The target is a phospholipase A2-like domain-containing protein from Bacillales.

Target sequence: MRRQRKAAFCFPGGYRWCGPGCSGPGEPINDVDAICKEHDLCYRRTGDHCKCDQAFLERMQLKIDPTTVKGRHARTMYHYMRYQSLFTCGFRKM

Starting antibody Fv, with VH and VL each numbered sequentially: VH: DVQLVESGGGLVQPGGSRKLSCAASGFTFSRHSMHWVRQAPEMGLEWVAYIDPFGEYPYYGDTVKGRFTISRDNPKNTLFLQMTSLRSEDTAMYYCARLDLPDVTKSDYRTYWGQGTSVTVSS VL: NIMLTQSPSSLAVSAGERVTMSCKSTQSVLDSADKKNYLAWYQQKPGQSPKLLIYWASTRASGVPDRFTGSGSGTDFTLTINSVQPEDLAVYYCHQQYDGRTFGGGTKLEIK

Predicted complex (target, then binder):
Amino acid sequence: MRRQRKAAFCFPGGYRWCGPGCSGPGEPINDVDAICKEHDLCYRRTGDHCKCDQAFLERMQLKIDPTTVKGRHARTMYHYMRYQSLFTCGFRKM
Amino acid sequence: DVQLVESGGGLVQPGGSRKLSCAASGFTFSRHSMHWVRQAPEMGLEWVAYIDPFGEYPYYGDTVKGRFTISRDNPKNTLFLQMTSLRSEDTAMYYCARLDLPDVTKSDYRTYWGQGTSVTVSS
Amino acid sequence: NIMLTQSPSSLAVSAGERVTMSCKSTQSVLDSADKKNYLAWYQQKPGQSPKLLIYWASTRASGVPDRFTGSGSGTDFTLTINSVQPEDLAVYYCHQQYDGRTFGGGTKLEIK
């Protein structure tokens, strides 16, 4: 199950796909981590950061649940990505 | 200060319906998930329902699923619990609660409970 | 669903005595991502709403006296009151918010 990953800064605690340079390997630890995996794969496959960020925000908002640790992590990740998307999406519209 | 005030309880017959309200103040209601928790006479606490800040994702305990509906009116700072097909085992004090999880970035952590409203299901 | 079993269901002690009560879950409430146990303890005095005492299994809420101590991890948790005071007359509930939202059945503490 555990695999070594280089130069990864995964989201706190043990996420495998959420965070800068955090790209597996292995199965996502939960549905929040799975959204992060899909976002990472979207970047690799399309290179269209704005579109990938928007898809992430739509999916992550559905998983926001501040009454659980997972839901709170989802909220944190959602806000981070929403902020990032202002730069990736706004720049493209010029 | 945070205040939660429940209303709408009372006596109801088995099979009947009742809608509970909870008036919220002292915080930005639309930014917090909300819960209903009940307590039958001389019994323990039972979590009943959850709803997210946007009113999009309700969740229910197994004992009430399919019979109760949680909802919120954010402009009016009000939480609701619509109860239908009521049974004697639904007799309880019903609490409105804000049960945020602890967040290490906050200097203080509290949960907030109303005083409750009583529902009695009896013929 | 994660179920919580508390024991004993009730006990009576004299003021100044040390009490210990147990909460056991059917599944771990330790979040593998953040390594926190999402297990809380509540105090409910007669005629009052529940009041949070302990969260993350062992962290005292603000304003809670240090005689209240929470411990344990995973599936086994303990609340200890080192020197019980008359005002500690209450029912004590454990509550988990890891997966679902579940309360234990409660432990009623009486002071002689």

All structures and changes in binding described here were predicted by a computational model, not observed in an experiment.

The first variant combined VH Y50→V in CDR-H2 with VH L99→R in CDR-H3. Y50 had rested against target T67, while L99 had no consistent contact. The pair was predicted to bind worse than the starting design, which remained the incumbent, the best design so far. The model could not place the variant reliably. Either the lost aromatic surface or the added charge may have been responsible.

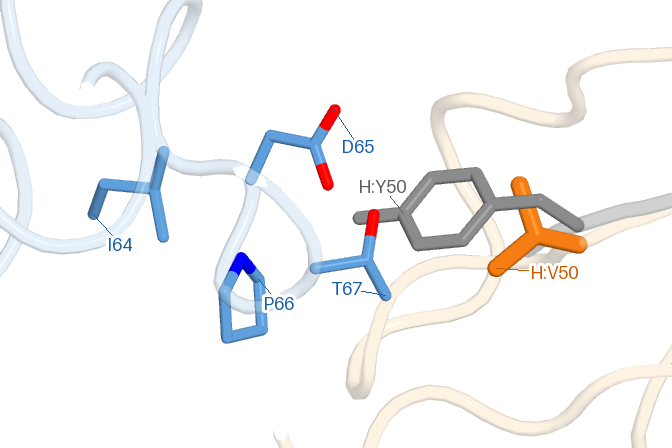
VH Y50→V is overlaid on the incumbent's pose near target I64 to T67, with the old side chain gray, the new one orange and target residues blue. In every panel, a dashed line is a polar contact in that particular model; a bond that most other predictions lack is treated as absent in the text.

Next came VH P53→F in CDR-H2 and VL S32→N in CDR-L1. P53 had no regular partner, and S32 only grazed target G13. The result was a predicted loss, with no dependable binding geometry. Proline restricts the backbone, so replacing it might have altered the loop, although the larger asparagine could also have been at fault.

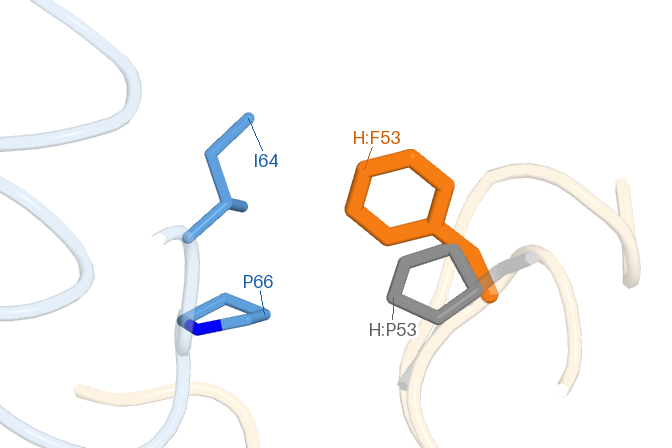
VH P53→F is overlaid on the incumbent's pose beside target I64 and P66.

VH Y57→V changed a CDR-H2 residue that brushed target Q61 and L62, and VL D31→F changed a CDR-L1 residue lying against target V69. Together they were predicted to be tolerated, with essentially no change, and the incumbent stayed. VH V57 made no lasting contact, while VL F31 still met V69. A more hydrophobic partner for that valine brought no evident benefit in this pairing.

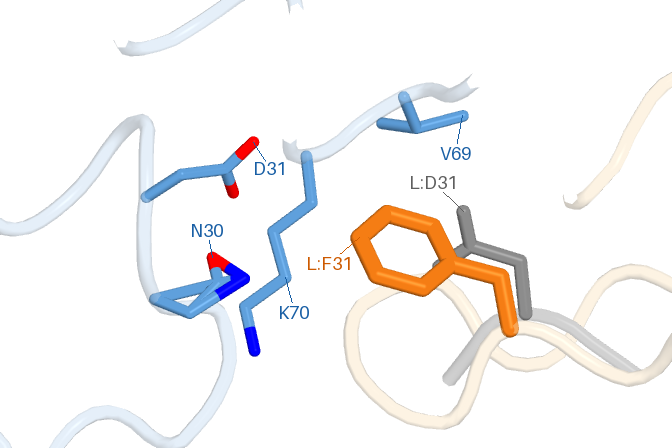
VL D31→F is shown with target N30, D31, V69 and K70.

VH F54→A shortened a CDR-H2 side chain with no stable target contact, while VL S32→L enlarged the serine at the edge of target G13. By the model, this variant was less likely to bind, and its pose was uncertain. Both substitutions so far at VL 32 had added bulk, which may suggest limited room, but neither was tested alone.

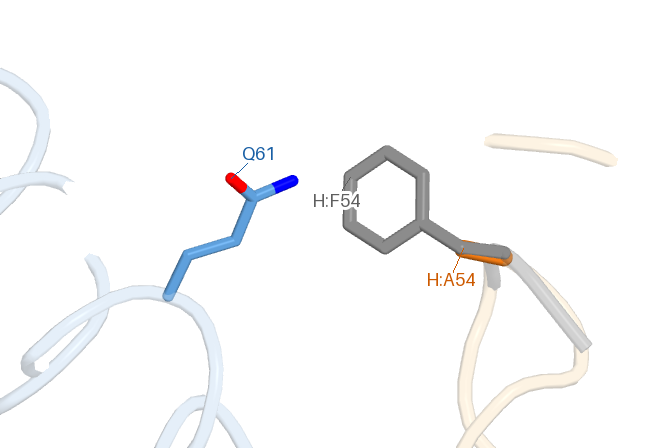
VH F54→A is overlaid on the incumbent's pose near target Q61.

VH Y50→K was then made by itself, replacing the ring that rested on target T67. It gave a large predicted gain and became the incumbent. The lysine lay along target D65 and formed a salt bridge with it. The pose also shifted: VH Y57 now packed against and hydrogen-bonded to target Q61, and VH Y59 bonded to the backbone of target L62. A long, flexible, positive side chain suits an exposed aspartate, and this pairing probably favored the new arrangement. The shift also meant that other binder residues now had different neighbors.

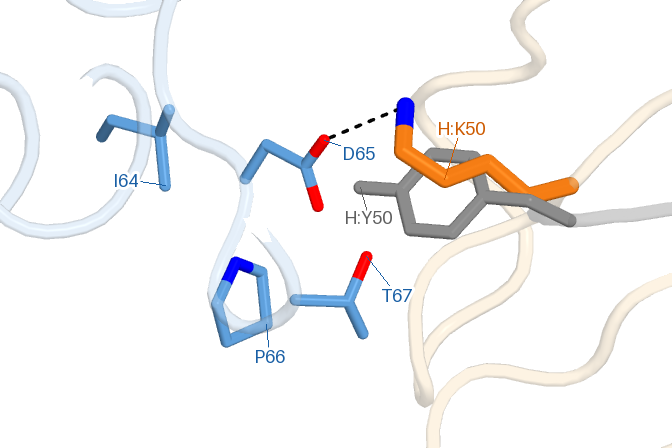
VH Y50→K is shown with target I64, D65, P66 and T67.

On this background, VH Y59→E replaced the tyrosine bonded to the target L62 backbone, and VH L101→D replaced a CDR-H3 leucine nestled against target T67, T68 and R72. The combination was expected to hurt badly, and no trustworthy pose emerged. Both mutations added negative charge near the loop carrying target D65. Repulsion, or the cost of burying a carboxylate where leucine had been, could account for the result.

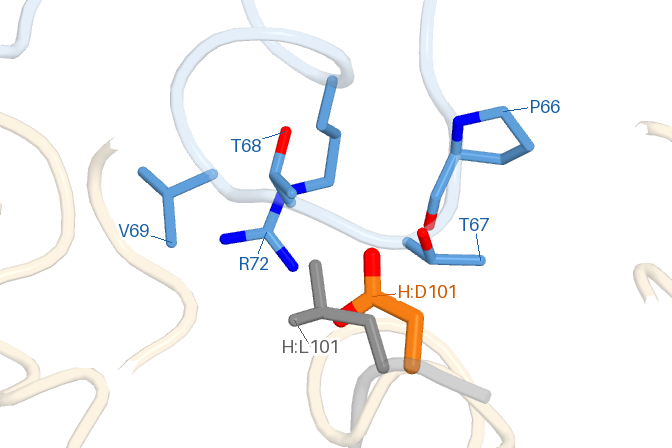
VH L101→D is overlaid on the incumbent's pose among target P66 to V69 and R72.

The following variant paired VH H35→T in CDR-H1 with VL D34→Y in CDR-L1. The histidine lightly touched target T67, and the aspartate formed a salt bridge with target R72. Binding was predicted to be much worse, and the model did not settle on a complex. Tyrosine cannot supply the negative charge that complements arginine, though the shorter VH side chain may have contributed too.

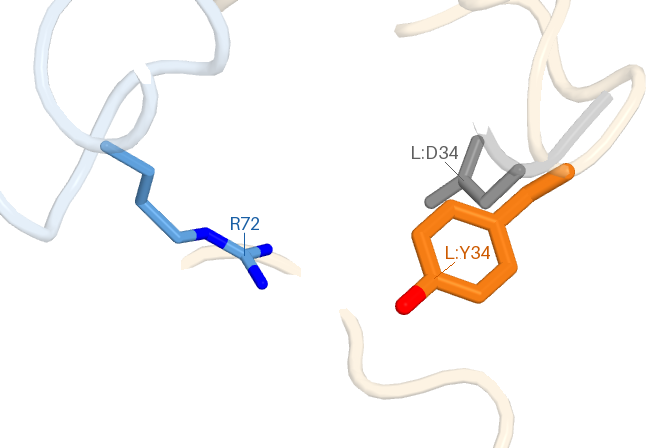
VL D34→Y is shown beside target R72.

In CDR-L3, VL Q97→D and VL R101→P were tried together. Q97 shared a backbone-to-backbone hydrogen bond with target V69, while R101 leaned on target T67 and bonded to its backbone. This was a large predicted loss that left the binding geometry unresolved. Proline lacks arginine's reach and hydrogen-bond donors, and the pair made the loop more negative. Either change could have disturbed its fit.

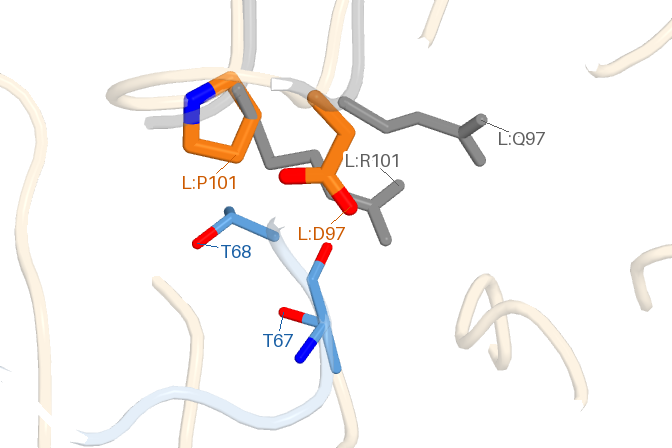
VL Q97→D and R101→P are overlaid on the incumbent's pose near target T67 and T68.

VH Y57→L and VH Y59→I exchanged two CDR-H2 tyrosines for aliphatic residues. Y57 had contacted target Q61 and L62, hydrogen-bonding to Q61, and Y59 had bonded to the L62 backbone. The variant was predicted to bind better and took over as the incumbent. VH L57 packed against L62, and VH I59 against target D65. Elsewhere, VH L101 reached target V69, VL Q97 bonded to the target T67 backbone, and VL R101 traded its T67 contacts for a salt bridge with D65. The smaller side chains may have allowed a closer fit that outweighed the lost hydrogen bonds, but their separate effects were unknown.

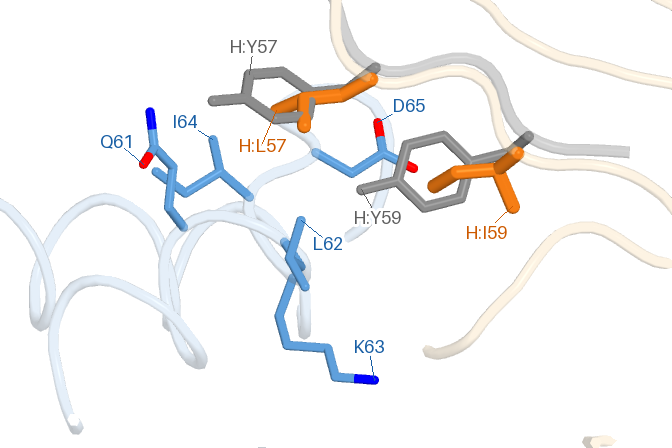
VH Y57→L and Y59→I are shown along target Q61 to D65.

VL S32→T altered a serine now hydrogen-bonded to the target G13 backbone. It came with VL Y98→L in CDR-L3, where the tyrosine covered target V69 and made backbone-to-backbone bonds with V69 and K70. The model rated the pair far less likely to bind and offered no firm placement. Threonine keeps a hydroxyl and leucine stays hydrophobic, so shape may have mattered more than broad chemical class.

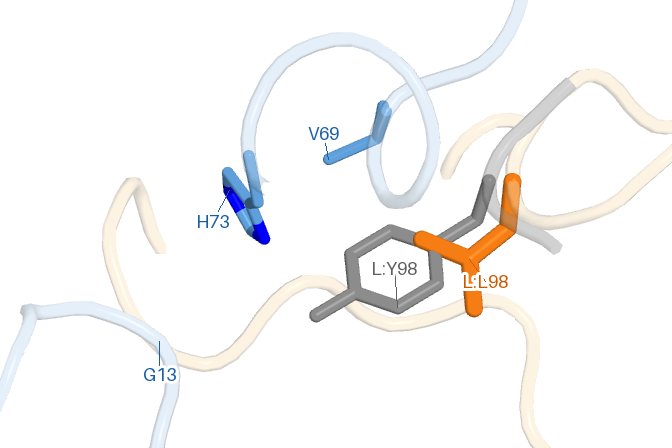
VL Y98→L is shown with target G13, V69 and H73.

Another variant joined VH L101→W to VL Y38→E in CDR-L1. The leucine fitted against target P66, T67, T68, V69 and R72, while the tyrosine lay on V69 and hydrogen-bonded to R72. These mutations were predicted to be very damaging, and the complex was poorly defined. Tryptophan may have been too large for the site. Glutamate could in principle attract R72, but would offer V69 little nonpolar surface.

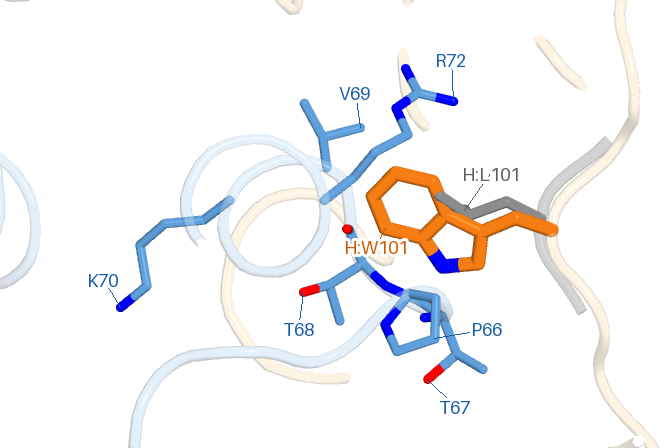
VH L101→W is overlaid on the incumbent's pose among target P66 to K70 and R72.

The single mutation VH I59→V trimmed one carbon from the side chain resting on target D65. It was expected to hurt, so isoleucine stayed. Valine made no persistent contact with the target, which suggests that it was simply too short to reach.

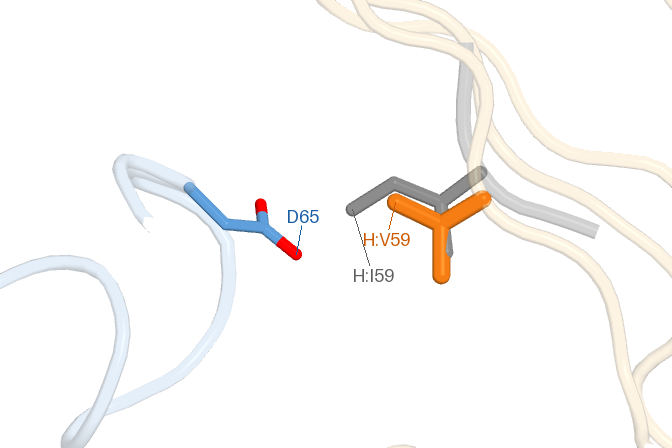
VH I59→V is shown beside target D65.

VH D100→E lengthened a CDR-H3 residue that skimmed target T67, and VL Y98→W enlarged the ring on target V69, at the position whose backbone bonded to V69 and K70. The variant was predicted to bind far worse and could not be positioned with confidence. Charge and aromatic character were both preserved, so extra size at one or both sites was a plausible cause.

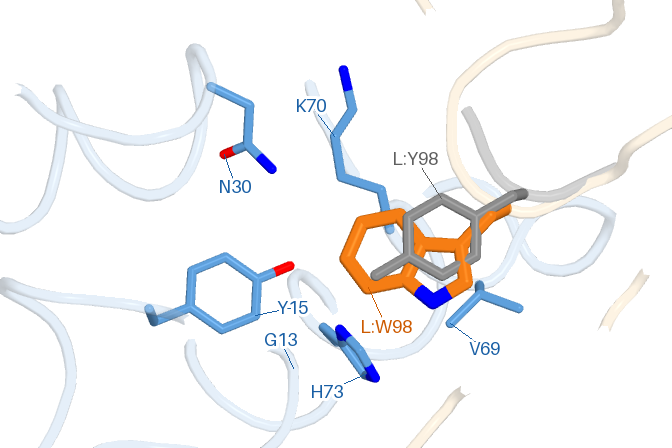
VL Y98→W is shown with target G13, Y15, N30, V69, K70 and H73.

VL Q97→K and VL Y98→V changed adjacent CDR-L3 residues. Q97 bonded to the backbones of target T67 and V69, and Y98 to those of V69 and K70. A steep predicted loss followed, again without a reliable pose. Backbone bonds need no particular side chain, but they do need the right loop shape, which these substitutions may have upset. Leucine, tryptophan and valine at VL 98 had now all accompanied large predicted losses, always alongside another mutation.

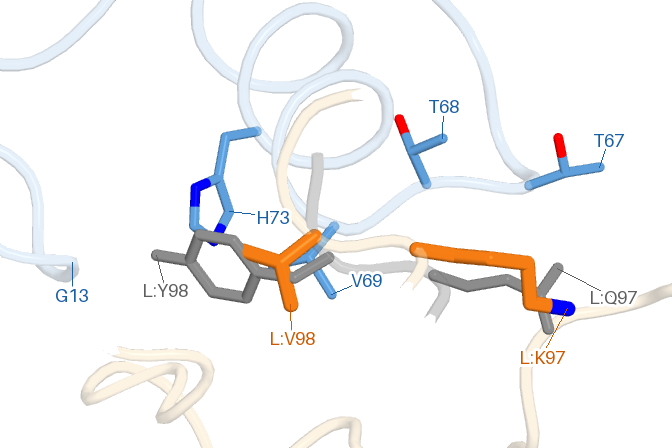
VL Q97→K and Y98→V are shown with target G13, T67 to V69 and H73.

VH L101→F, made alone, put a ring in place of the leucine contacting target P66 to V69 and R72. By the model, it was less likely to bind. Phenylalanine kept those contacts except for P66. However, VL D31 and VL D34 both lost their salt bridges to R72, and VL D31 lost its hydrogen bond to target H73. The bulkier ring probably disturbed the arginine's position, showing how a mutation in one chain can cost contacts in the other.

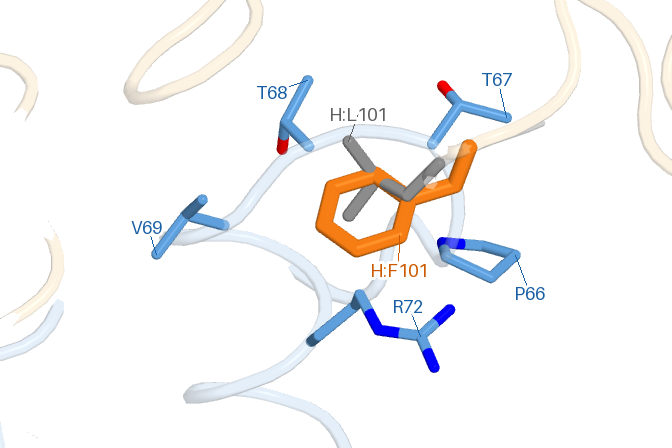
VH L101→F is shown among target P66 to V69 and R72.

VH F54→N replaced a phenylalanine with no regular target contact, and VL Q97→S shortened the glutamine bonded to the backbones of target T67 and V69. The pair was predicted to be advantageous and became the incumbent. VH N54 still had no steady partner. VL S97 kept the backbone bond to V69 but lost the bond to T67, and VH L101 no longer packed against V69. These contacts did not explain the improvement, and neither mutation could be credited alone.

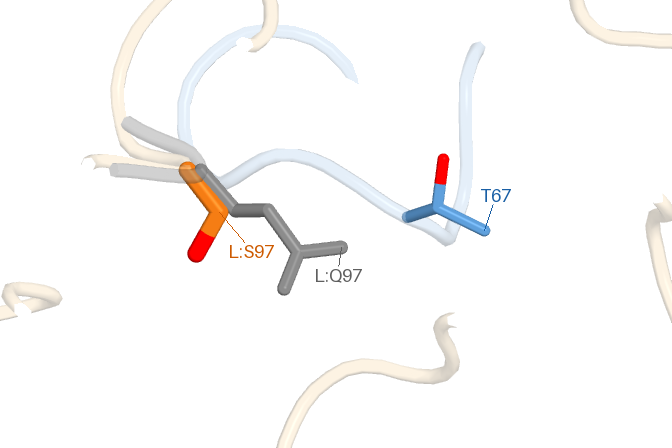
VL Q97→S is shown near target T67.

VH H35→A removed a ring now packed against target T67, while VL Y38→D replaced the tyrosine that contacted target V69 and hydrogen-bonded to R72. Much worse binding was predicted, with no well-defined complex. Both mutations took away packing surface, and a possible attraction between aspartate and R72 apparently did not compensate.

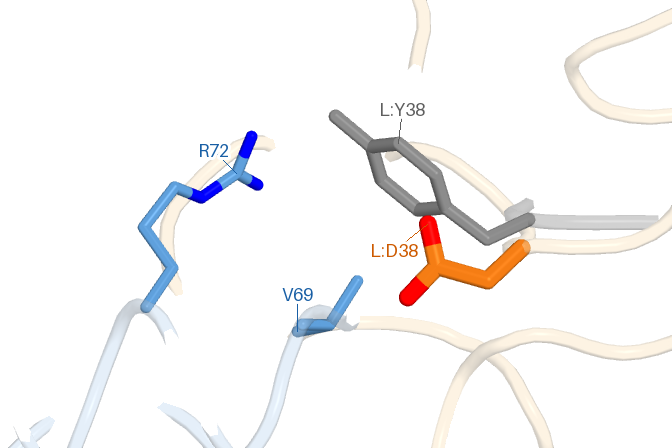
VL Y38→D is overlaid on the incumbent's pose near target V69 and R72.

VH K50→Y restored the original tyrosine in place of the lysine paired with target D65. It was combined with VH K106→L, at a CDR-H3 position with no consistent contact. The outcome was a large predicted loss. VH Y50 lay against target P66 and T67, VH L106 remained unengaged, and VL S32 gained a hydrogen bond to the target G14 backbone. Losing the D65 salt bridge was the likeliest cause, given the earlier predicted gain from the lysine alone.

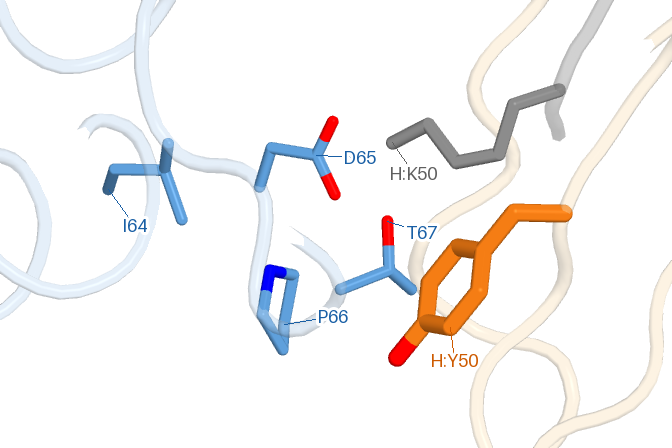
VH K50→Y is shown with target I64, D65, P66 and T67.

The best design overall carried VH Y50→K, F54→N, Y57→L and Y59→I, together with VL Q97→S. It was predicted to bind far better than the starting antibody, with a confidently modelled interface.

Final sequence: VH: DVQLVESGGGLVQPGGSRKLSCAASGFTFSRHSMHWVRQAPEMGLEWVAKIDPNGELPIYGDTVKGRFTISRDNPKNTLFLQMTSLRSEDTAMYYCARLDLPDVTKSDYRTYWGQGTSVTVSS VL: NIMLTQSPSSLAVSAGERVTMSCKSTQSVLDSADKKNYLAWYQQKPGQSPKLLIYWASTRASGVPDRFTGSGSGTDFTLTINSVQPEDLAVYYCHQSYDGRTFGGGTKLEIK

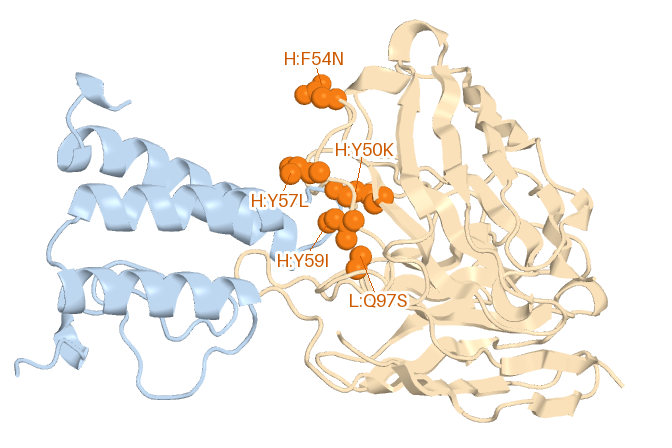
The whole final complex is shown with the target pale blue, the binder pale orange and side chains that differ from the start as orange spheres.

The predictions favored a binder that engaged the target loop from D65 to T68 and the adjoining helical residues V69, K70, R72 and H73. The clearest preference was for a positive side chain at VH 50 to pair with target D65, supported by isoleucine rather than the shorter valine at VH 59. At VH 101, leucine suited the surface formed by target T67, T68 and R72 better than phenylalanine did.

Evidence for the other positions came from the modelled contacts and paired mutations. It favored acidic residues facing the target's positive charges, with VL D31 and D34 at R72 and VL D99 at K70. Target V69 was covered by the tyrosines VL Y38 and Y98, while the backbone of VL S97 and Y98 bonded to that of V69 and K70. VH H35 and VL R101 held target T67, and the small VL S32 bonded to the target G13 backbone.

The predictions argued against bulk or negative charge at VH 101, against giving up the salt bridges to target D65 and R72, and against replacing VL Y38 or Y98, even with a residue that looked chemically suitable.